# Nanobody edits against a Bacilli DUF4176 protein

The starting design was a 120-residue nanobody (VHH) that sat on its target, a DUF4176 domain-containing protein from Bacilli, mainly through CDR2 and CDR3. All structures and effects here were computed rather than measured, by comparing predicted interfaces. Numbering runs sequentially along each chain, not by an antibody scheme.

Target, possibly one domain of the protein: MLPIGSIVYLKEGTSKLMILNRAPILPSENEEQKGVMYDYSACIYPQGLDPNNVLYFNEENIDKVVSEGYKDEEEDRFQEIYDSWMKENGYTFERGTVSGPLK

Starting nanobody: QVQLQESGGGLVQAGGSLRLSCAASGRTSSLLVTAWFRQTPGKEREFVAAIYLEYDITLYADSVKGRLTISRGNAKNTVSLQMNVLKPDDTAVYYCAANLGYFPAFPDYWGQGTQVTVSS

Here is the predicted structure of the unmutated complex.
């Protein structure tokens, strides 16, 4: 899993994206109180966060990692807790899908 | 800059119910998630339930699914945990936690905890 601040290109995308969050959750289109989980949310680099233009995607959507974000012991601990929690609870969410190309 | 205060803990007989409450104060507008954890002595904190505050999306640990319900409380910036059909195994200190991010298991803020004791 990539740290926040990582810069990526998506498959069939032409814009650089900067990762903002891991494990974002959105409402399901089919069930209002059911969550849909993506691996990442991102903004367009270098413009930054636009609340109306946040992109959601998964590891398999990434074509290239341009730059990996900052990592220290806190990020290592986050990744350990994330991996353990997803093993126990990840099946409770629908996995989000990316339909069509992102910018 | 967020303070969390739990209430509603206590002693209850097996099969009974309790309602826990968590009140958030301070700079609460940036919170994305409120969650409940519980801990017995000598064990790690265990995730119980979470609510994603923008859309009221809820998540439960398998061990409590169907018996515990997390929801918005009646008061502003309050989240409740309704606990039904309580078992001795539910005995623990229950902690409210709050997150600036989406990941419930990595909270930014913790409450002081409230004891729940379920007698047989």
């Amino acid at each position: 899993m990539l740290p926040i601040g990582s810069i990526v290109y998506l498959k069939e995308g032409t814009s650089k994206l900067m990762i903002l969050n891991r494990a974002p959750i959105l409402p399901s289109e089919n069930e209002e109180q059911k969550g849909v989980m993506y691996d990442y949310s991102a903004c367009i680099y270098p413009q930054g966060l636009d609340p109306n233009n946040v992109l959601y995607f998964n590891e398999e959507n990434i074509d290239k990692v341009v730059s990996e974000g900052y990592k220290d012991e806190e990020e290592d601990r986050f990744q350990e807790i994330y991996d353990s929690w997803m093993k126990e609870n990840g099946y409770t969410f629908e996995r989000g899908t990316v339909s069509g190309p992102l910018k | 800059q967020v303070q969390l205060q739990e209430s509603g803990g206590g002693l209850v007989q097996a099969g009974g119910s309790l309602r826990l409450s968590c009140a958030a104060s301070g700079r609460t507008s940036s919170l994305l998630v409120t969650a409940w954890f519980r801990q017995t002595p000598g064990k790690e904190r265990e995730f119980v339930a979470a609510i994603y505050l923008e859309y009221d999306i809820t998540l439960y640990a398998d061990s409590v699914k169907g018996r515990l319900t997390i929801s918005r409380g009646n008061a502003k910036n309050t989240v409740s945990l309704q606990m039904n059909v309580l078992k001795p195994d539910d005995t623990a200190v229950y902690y409210c936690a709050a997150n600036l991010g989406y990941f419930p298991a990595f909270p930014d803020y913790w409450g002081q905890g409230t004891q729940v004791t379920v007698s047989s």

In CDR2, Y52, Y55 and I57 lay along the target's I25–P27 strand, while L59 reached target W85, T92 and F93. In CDR3, Y102 met target N21 and P24, and F103 through F106 covered the helical face formed by F78, I81, Y82 and W85. Framework D62 hydrogen-bonded to target Y91. Each design below was made from the running best, and every edit is to the binder.

## The CDR loops and the target's strands

The first design was I57L + F106D. I57 had spanned target I25–P27 and Q33–G35, and F106 had rested against target F78 and I81. Checked in silico, the pair looked like a downgrade. No reliable pose emerged. Putting a carboxylate against hydrophobic helix residues was a plausible cost, though the reshaped side chain at 57 could have contributed.

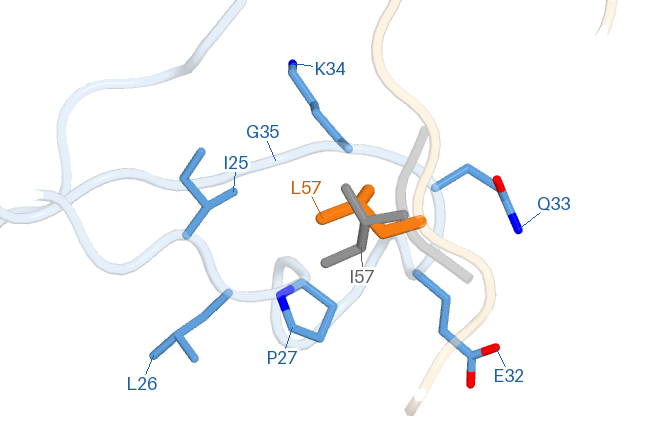
I57L beside target I25–P27 and E32–G35, with the old side chain gray, the new one orange and the target's residues blue. Only one of the repeated predictions is pictured each time, with dashes for its possible hydrogen bonds; the text counts only contacts that most of the models share.

In L31N + Y102D, the CDR1 leucine had no consistent target contact, while Y102 had touched target N21 and P24. Per the model, binding moved neither up nor down, and the start remained the running best. N31 stayed out of contact and D102 only grazed N21. Binder D56 gained a hydrogen bond to target Q33, while F103 traded target F78 and I81 for A23 and M37, so gains and losses may have cancelled.

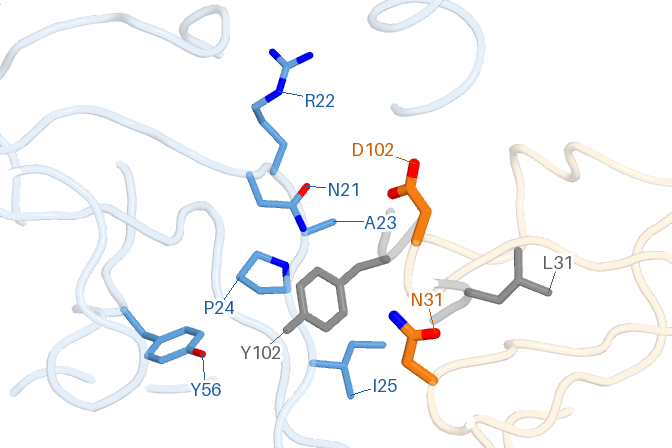
Y102D and L31N with target N21–I25.

Next came L32K + P104I. L32 had made no steady contact, and P104 had leaned on target W85. Predicted affinity increased, making this the running best. I104 still met W85, K32 had no stable partner, and F103 additionally reached target A23, although binder K65 came near the like-charged target K34. Isoleucine may have suited the tryptophan's flat face, but the contacts did not clearly explain the gain.

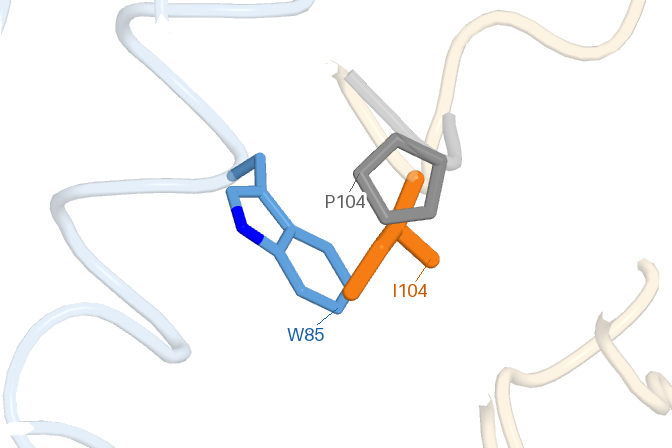
P104I with target W85.

T58S + Y102D altered a threonine that had hydrogen-bonded to the backbone of target Q33, along with the tyrosine against target N21 and P24. In silico, this looked like a step down, and it was dropped. The pose shifted: S58 just brushed Q33 and D102 just brushed target I25. Binder F47 lost target W85, and I57 lost I25 and K34. Loosening CDR2's hold was a possible cause.

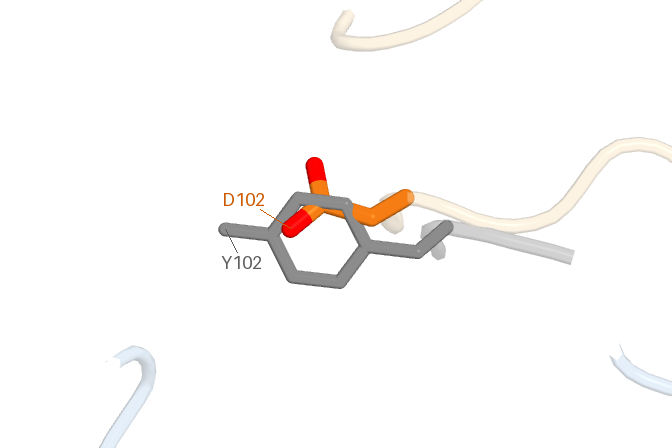
Y102D, with the old binder laid onto the new pose and no target residue close enough to be drawn.

## The helical face and the neighbouring strand

Y55M + A105V replaced a ring lying against target P27 and a methyl group against target W85. Modelled binding fell sharply, and no dependable pose was found. Valine branches close to the backbone, so it may have crowded W85, though this pair alone could not separate that from the loss of the tyrosine.

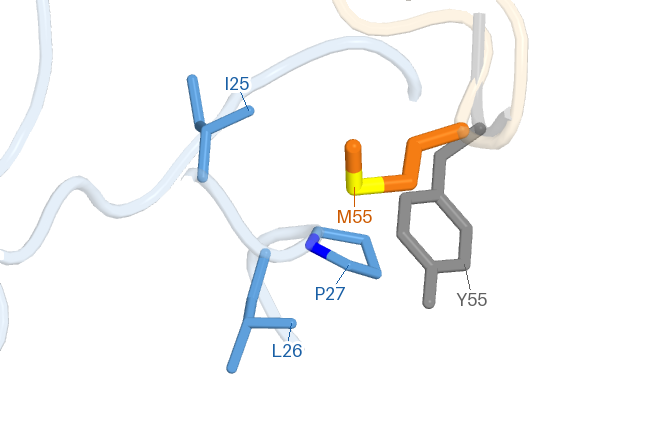
Y55M near target I25, L26 and P27, with the variant laid onto the earlier design's pose.

In D56Y + A105I, the aspartate had only skimmed target Q33, and A105 again started against target W85. Predicted affinity dropped far below the running best, with no credible pose. Both branched replacements at 105 had now accompanied large losses, suggesting little room beside W85, although neither was tested alone.

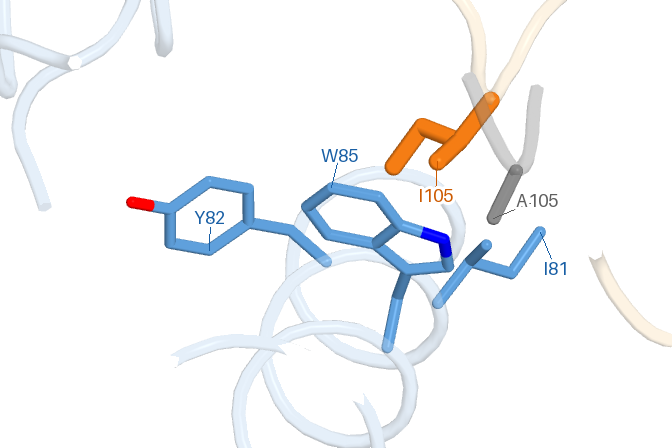
A105I with target I81, Y82 and W85.

L59Y + F103L changed two hydrophobic contacts. L59 had touched target T92 and F93, and F103 had nestled among target A23, F78, I81, Y82 and W85. The computed result was a major downgrade, and the model could not place the binder with confidence. Leucine may have underfilled the aromatic pocket, or tyrosine may have been too bulky at 59.

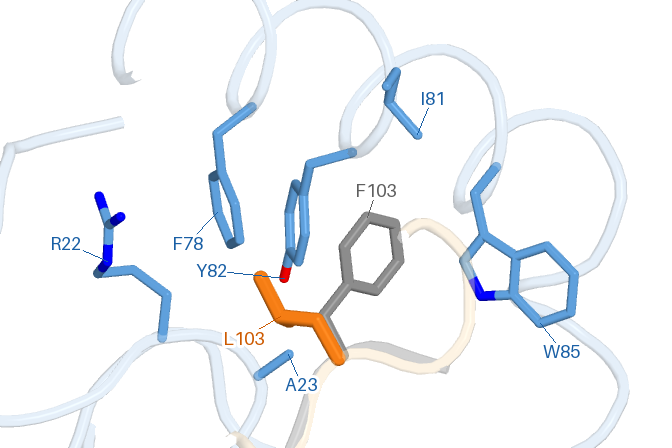
F103L among target A23, F78, I81, Y82 and W85, with the variant laid onto the earlier design's pose.

Y102W + F103Y enlarged the ring against target N21 and P24 and added a hydroxyl to the ring in that same pocket. Per the model, binding moved steeply downward, leaving no trustworthy pose. A buried hydroxyl is costly without a hydrogen-bond partner, which may have applied at 103. The bigger ring at 102 was another possible cause.

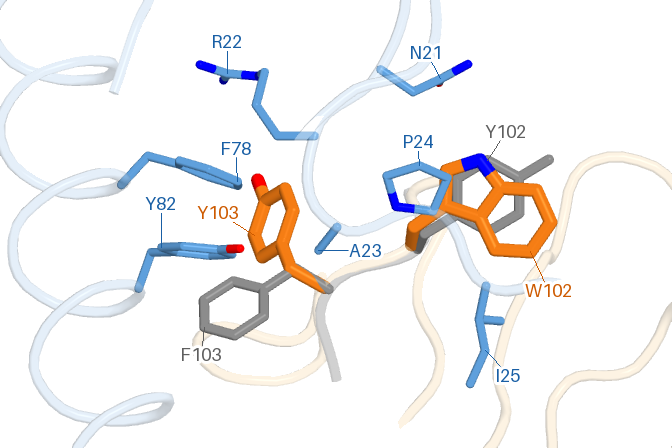
F103Y and Y102W near target N21–I25, F78 and Y82, with the variant laid onto the earlier design's pose.

## CDR2 between target I25 and G35

Y52T + I57A shrank two side chains. Y52 had touched target I25, and I57 had covered target I25–P27, K34 and G35. Predicted affinity rose, and this became the running best. T52 kept I25, while A57 held only P27. Binder T58 gained a backbone-to-backbone hydrogen bond with target G35, Y55 reached target L26, and F47 reached target F93. Binder K65 no longer sat near target K34, though D62 lost its packing against target Y91 and Y102 lost P24. Less bulk probably let the two backbones pair more closely, but the credit belonged to both edits together.

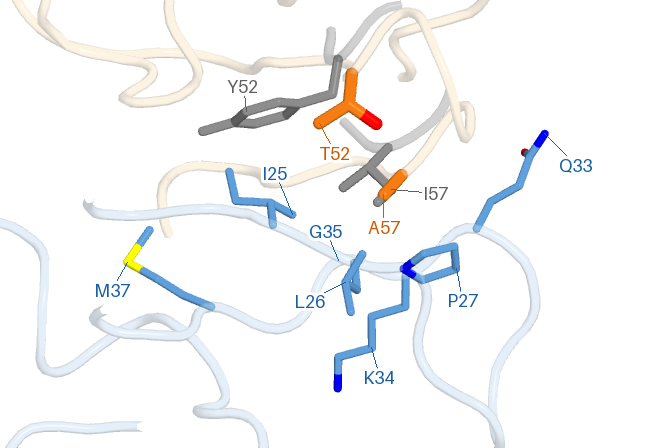
I57A and Y52T with target I25–P27, Q33–G35 and M37.

For Y55M + T58V, the tyrosine had covered target L26 and P27, and the threonine had hydrogen-bonded to the backbones of target Q33 and G35. Checked in silico, the pair looked like a wash and was not kept. M55 covered the same residues. V58 retained the backbone pairing and replaced the hydroxyl's bond to Q33 with nonpolar contact, while binder K65 lost a bond to the backbone of target T92. Methionine's acceptability here pointed toward A105V as the earlier problem, albeit on a different background.

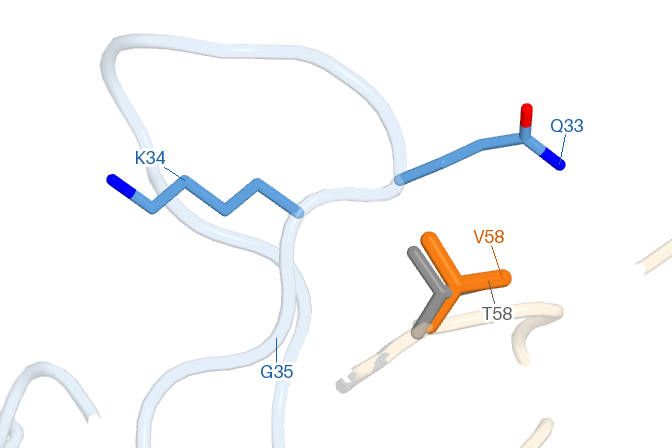
T58V with target Q33, K34 and G35.

T58S + F106Y edited the same threonine and the phenylalanine against target F78 and I81. Modelled binding held level, so the running best stood. S58 preserved the hydrogen bonds, Y106 preserved the helix contacts, and binder F47 picked up target N89. With serine and valine both tolerated on this background, the backbone at 58 seemed to matter more than the choice among small side chains.

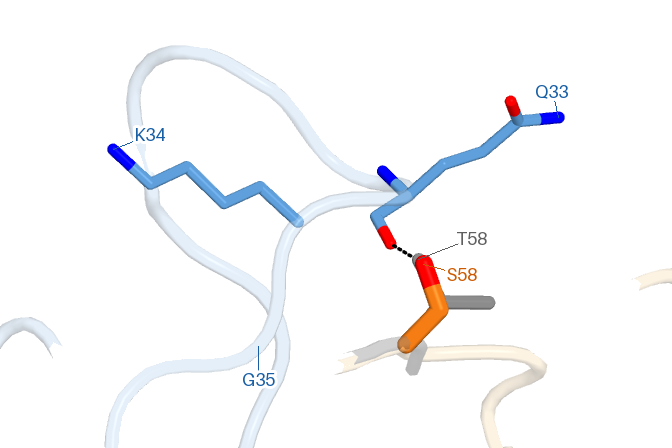
T58S with target Q33, K34 and G35.

## The CDR3 tip around target P24

Y102D + I104P edited a tyrosine that now touched only target N21 and restored proline where isoleucine had met target I25 and W85. Predicted affinity increased, and the design became the running best. D102 contacted N21 and P24, P104 kept both partners, and L59 gained W85, while F47 lost target F93. Proline may have stiffened the loop in a shape that suited aspartate. Since Y102D had also appeared in a neutral and a weaker design, and the opposite edit at 104 in a stronger one, context appeared decisive.

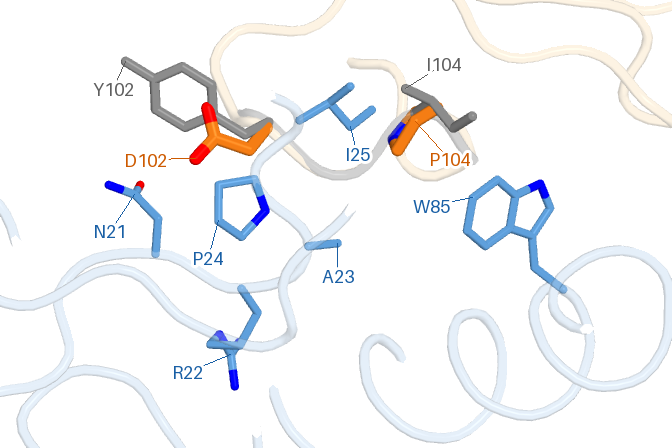
Y102D and I104P with target N21–I25 and W85.

In T52D + F103Y, the threonine had rested on target I25, and F103 had occupied its pocket between target A23 and the helix. In silico, this looked like a severe downgrade, without a convincing pose. Both edits put polar groups against largely nonpolar surfaces. F103Y had again accompanied a large loss, although a charge beside I25 could also have explained it.

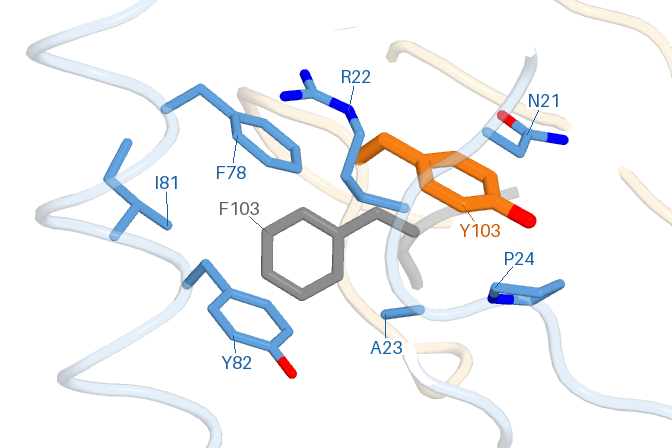
F103Y with target N21–P24, F78, I81 and Y82.

L59K + D102T replaced a leucine enclosed by target I25, G35, W85 and F93, and the aspartate against target N21 and P24. Per the model, binding moved far downward, and no pose was reliable. Burying lysine's charge in that hydrophobic cluster was the likelier cost, but D102T was not isolated.

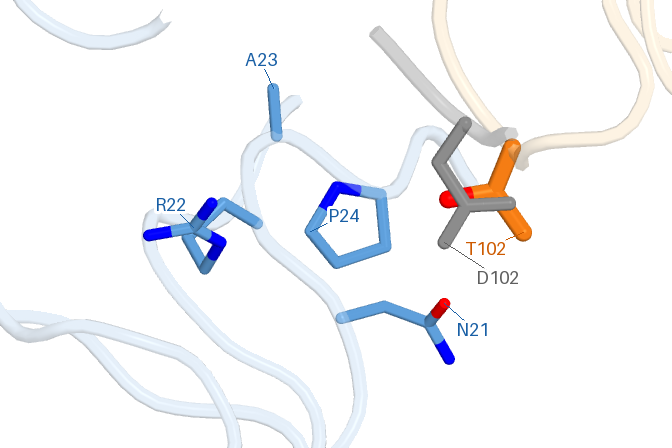
D102T near target N21–P24, with the variant laid onto the earlier design's pose.

## Binder positions 57–59 and the target's Q33–G35 stretch

K32Y + A57I changed a lysine that lightly touched target N21 and an alanine against target L26 and P27. Predicted affinity decreased greatly. Y32 found no steady partner. I57 added target I25 and G35, but T52 lost I25, Y55 lost L26, and T58 lost a hydrogen bond to target Q33. The larger side chain seemed to gain contacts at its neighbours' expense.

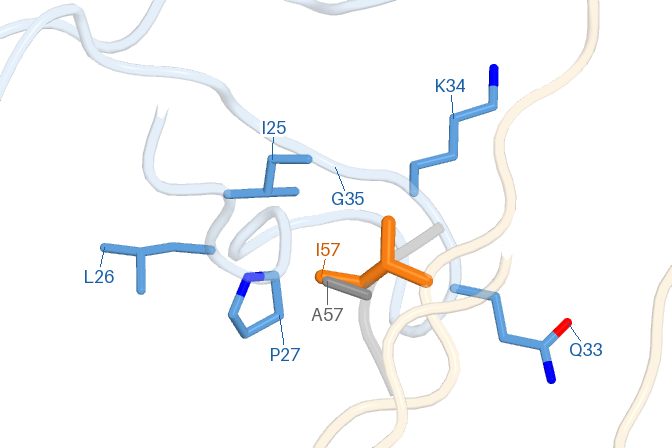
A57I with target I25–P27 and Q33–G35.

A57Y + F106Y put tyrosine in place of that alanine and of the ring against target F78 and I81. The computed outcome was a large downgrade. Y106 kept its partners, while Y57 stretched across target P27 and Q33–G35 and hydrogen-bonded to K34's backbone. However, Y55 lost target L26, L59 lost W85, and D102 lost N21. F106Y had been tolerated earlier, so bulk at 57 was the stronger suspect.

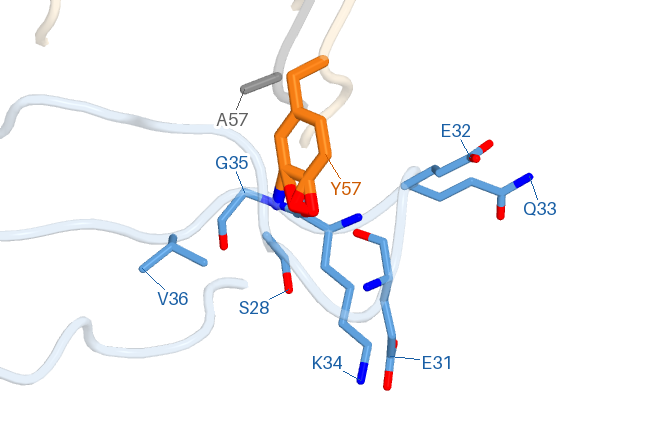
A57Y with target S28 and E31–V36.

A57I + P107A combined the isoleucine substitution beside target L26 and P27 with an edit to a proline that had no lasting target contact. Modelled binding fell a long way. A107 stayed out of contact, and I57 again reached target I25 and G35. T58 lost hydrogen bonds to target Q33 and G35, and L59 lost G35. Two large losses with different companion edits suggested that isoleucine, workable in the starting loop, wedged this version of CDR2 away from the target.

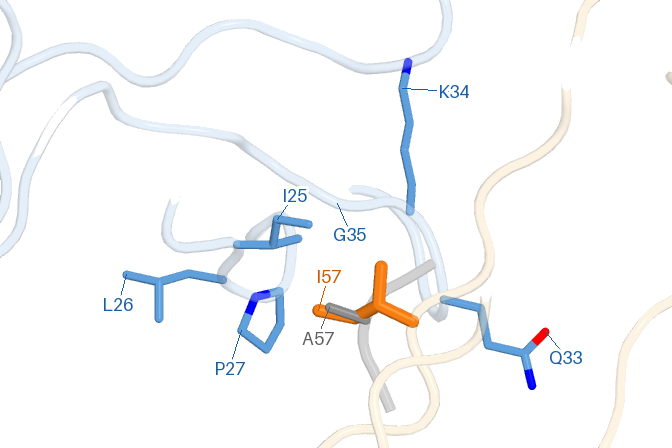
A57I beside target I25, L26, P27, Q33, K34 and G35.

T58L + F106W enlarged both the residue paired with target Q33 and G35 and the ring against target F78 and I81. Predicted affinity was far lower than the running best, with no well-supported pose. These positions had accepted modest substitutions, so leucine or tryptophan may have exceeded the available space.

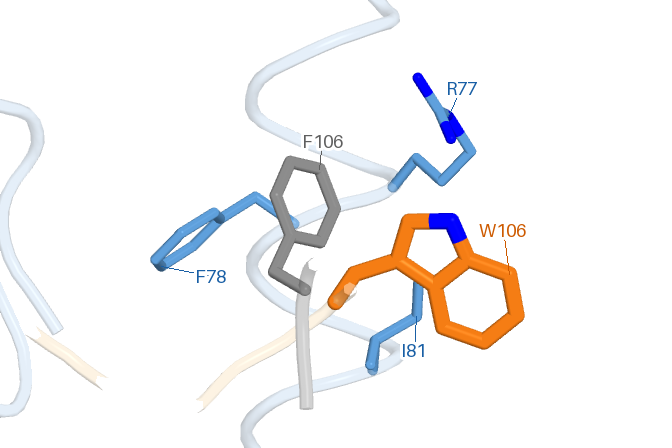
F106W near target R77, F78 and I81, with the variant laid onto the earlier design's pose.

In A57N + L59F, the alanine had touched target L26 and P27, and the leucine had joined target I25, G35, W85 and F93. Checked in silico, this looked like a heavy loss. N57 contacted K34 and G35 instead, and F59 kept only I25 and F93. Although D102 gained I25, Y55 lost L26 and T58 lost hydrogen bonds to Q33 and G35. Added bulk at either position probably disturbed the backbone pairing.

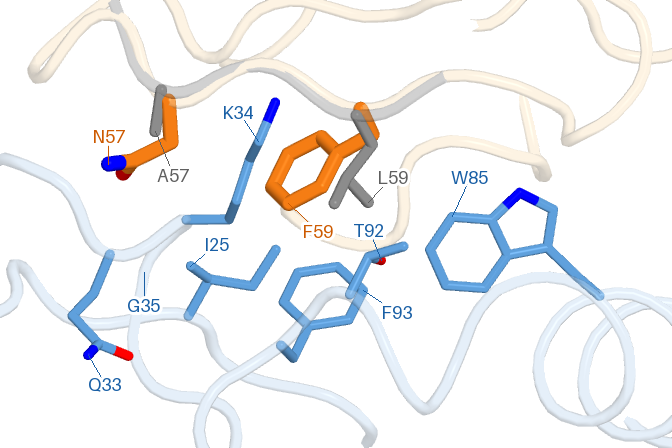
L59F and A57N with target I25, Q33–G35, W85, T92 and F93, with the old binder laid onto the new pose.

## The whole interface

The best design overall carried L32K + Y52T + I57A + Y102D, with position 104 back at proline. It was predicted to bind far better than the start, with a confidently modelled interface.

Final nanobody: QVQLQESGGGLVQAGGSLRLSCAASGRTSSLKVTAWFRQTPGKEREFVAAITLEYDATLYADSVKGRLTISRGNAKNTVSLQMNVLKPDDTAVYYCAANLGDFPAFPDYWGQGTQVTVSS

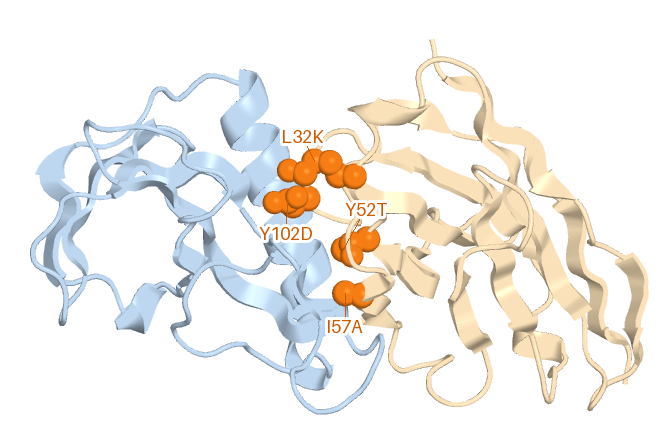
The final complex, with the target pale blue, the binder pale orange and the side chains that differ from the start as orange spheres.

Because edits came in pairs, the preferences at single positions remained inferences. On the target's helical face, the predictions favored phenylalanine at binder 103 among F78, I81, Y82 and W85, alanine at 105 against W85, and phenylalanine or tyrosine at 106. Binder L59 linked W85 and F93 to the target's strands, and framework F47 also met W85. At the CDR3 tip, D102 was favored together with P104.

Along the strands, the predictions favored small side chains at binder 52 and 57, leaving room for the backbone at 58 to pair with target Q33 and G35. Threonine, serine or valine served at 58, and tyrosine or methionine at 55 covered target L26 and P27.

They disfavored added bulk at 57 once 52 was small, branched residues at 105, replacements for L59 or F103, oversized residues at 58 or 106, and charges against the hydrophobic patches. Above all, they favored a close backbone fit over extra contacts from any one side chain.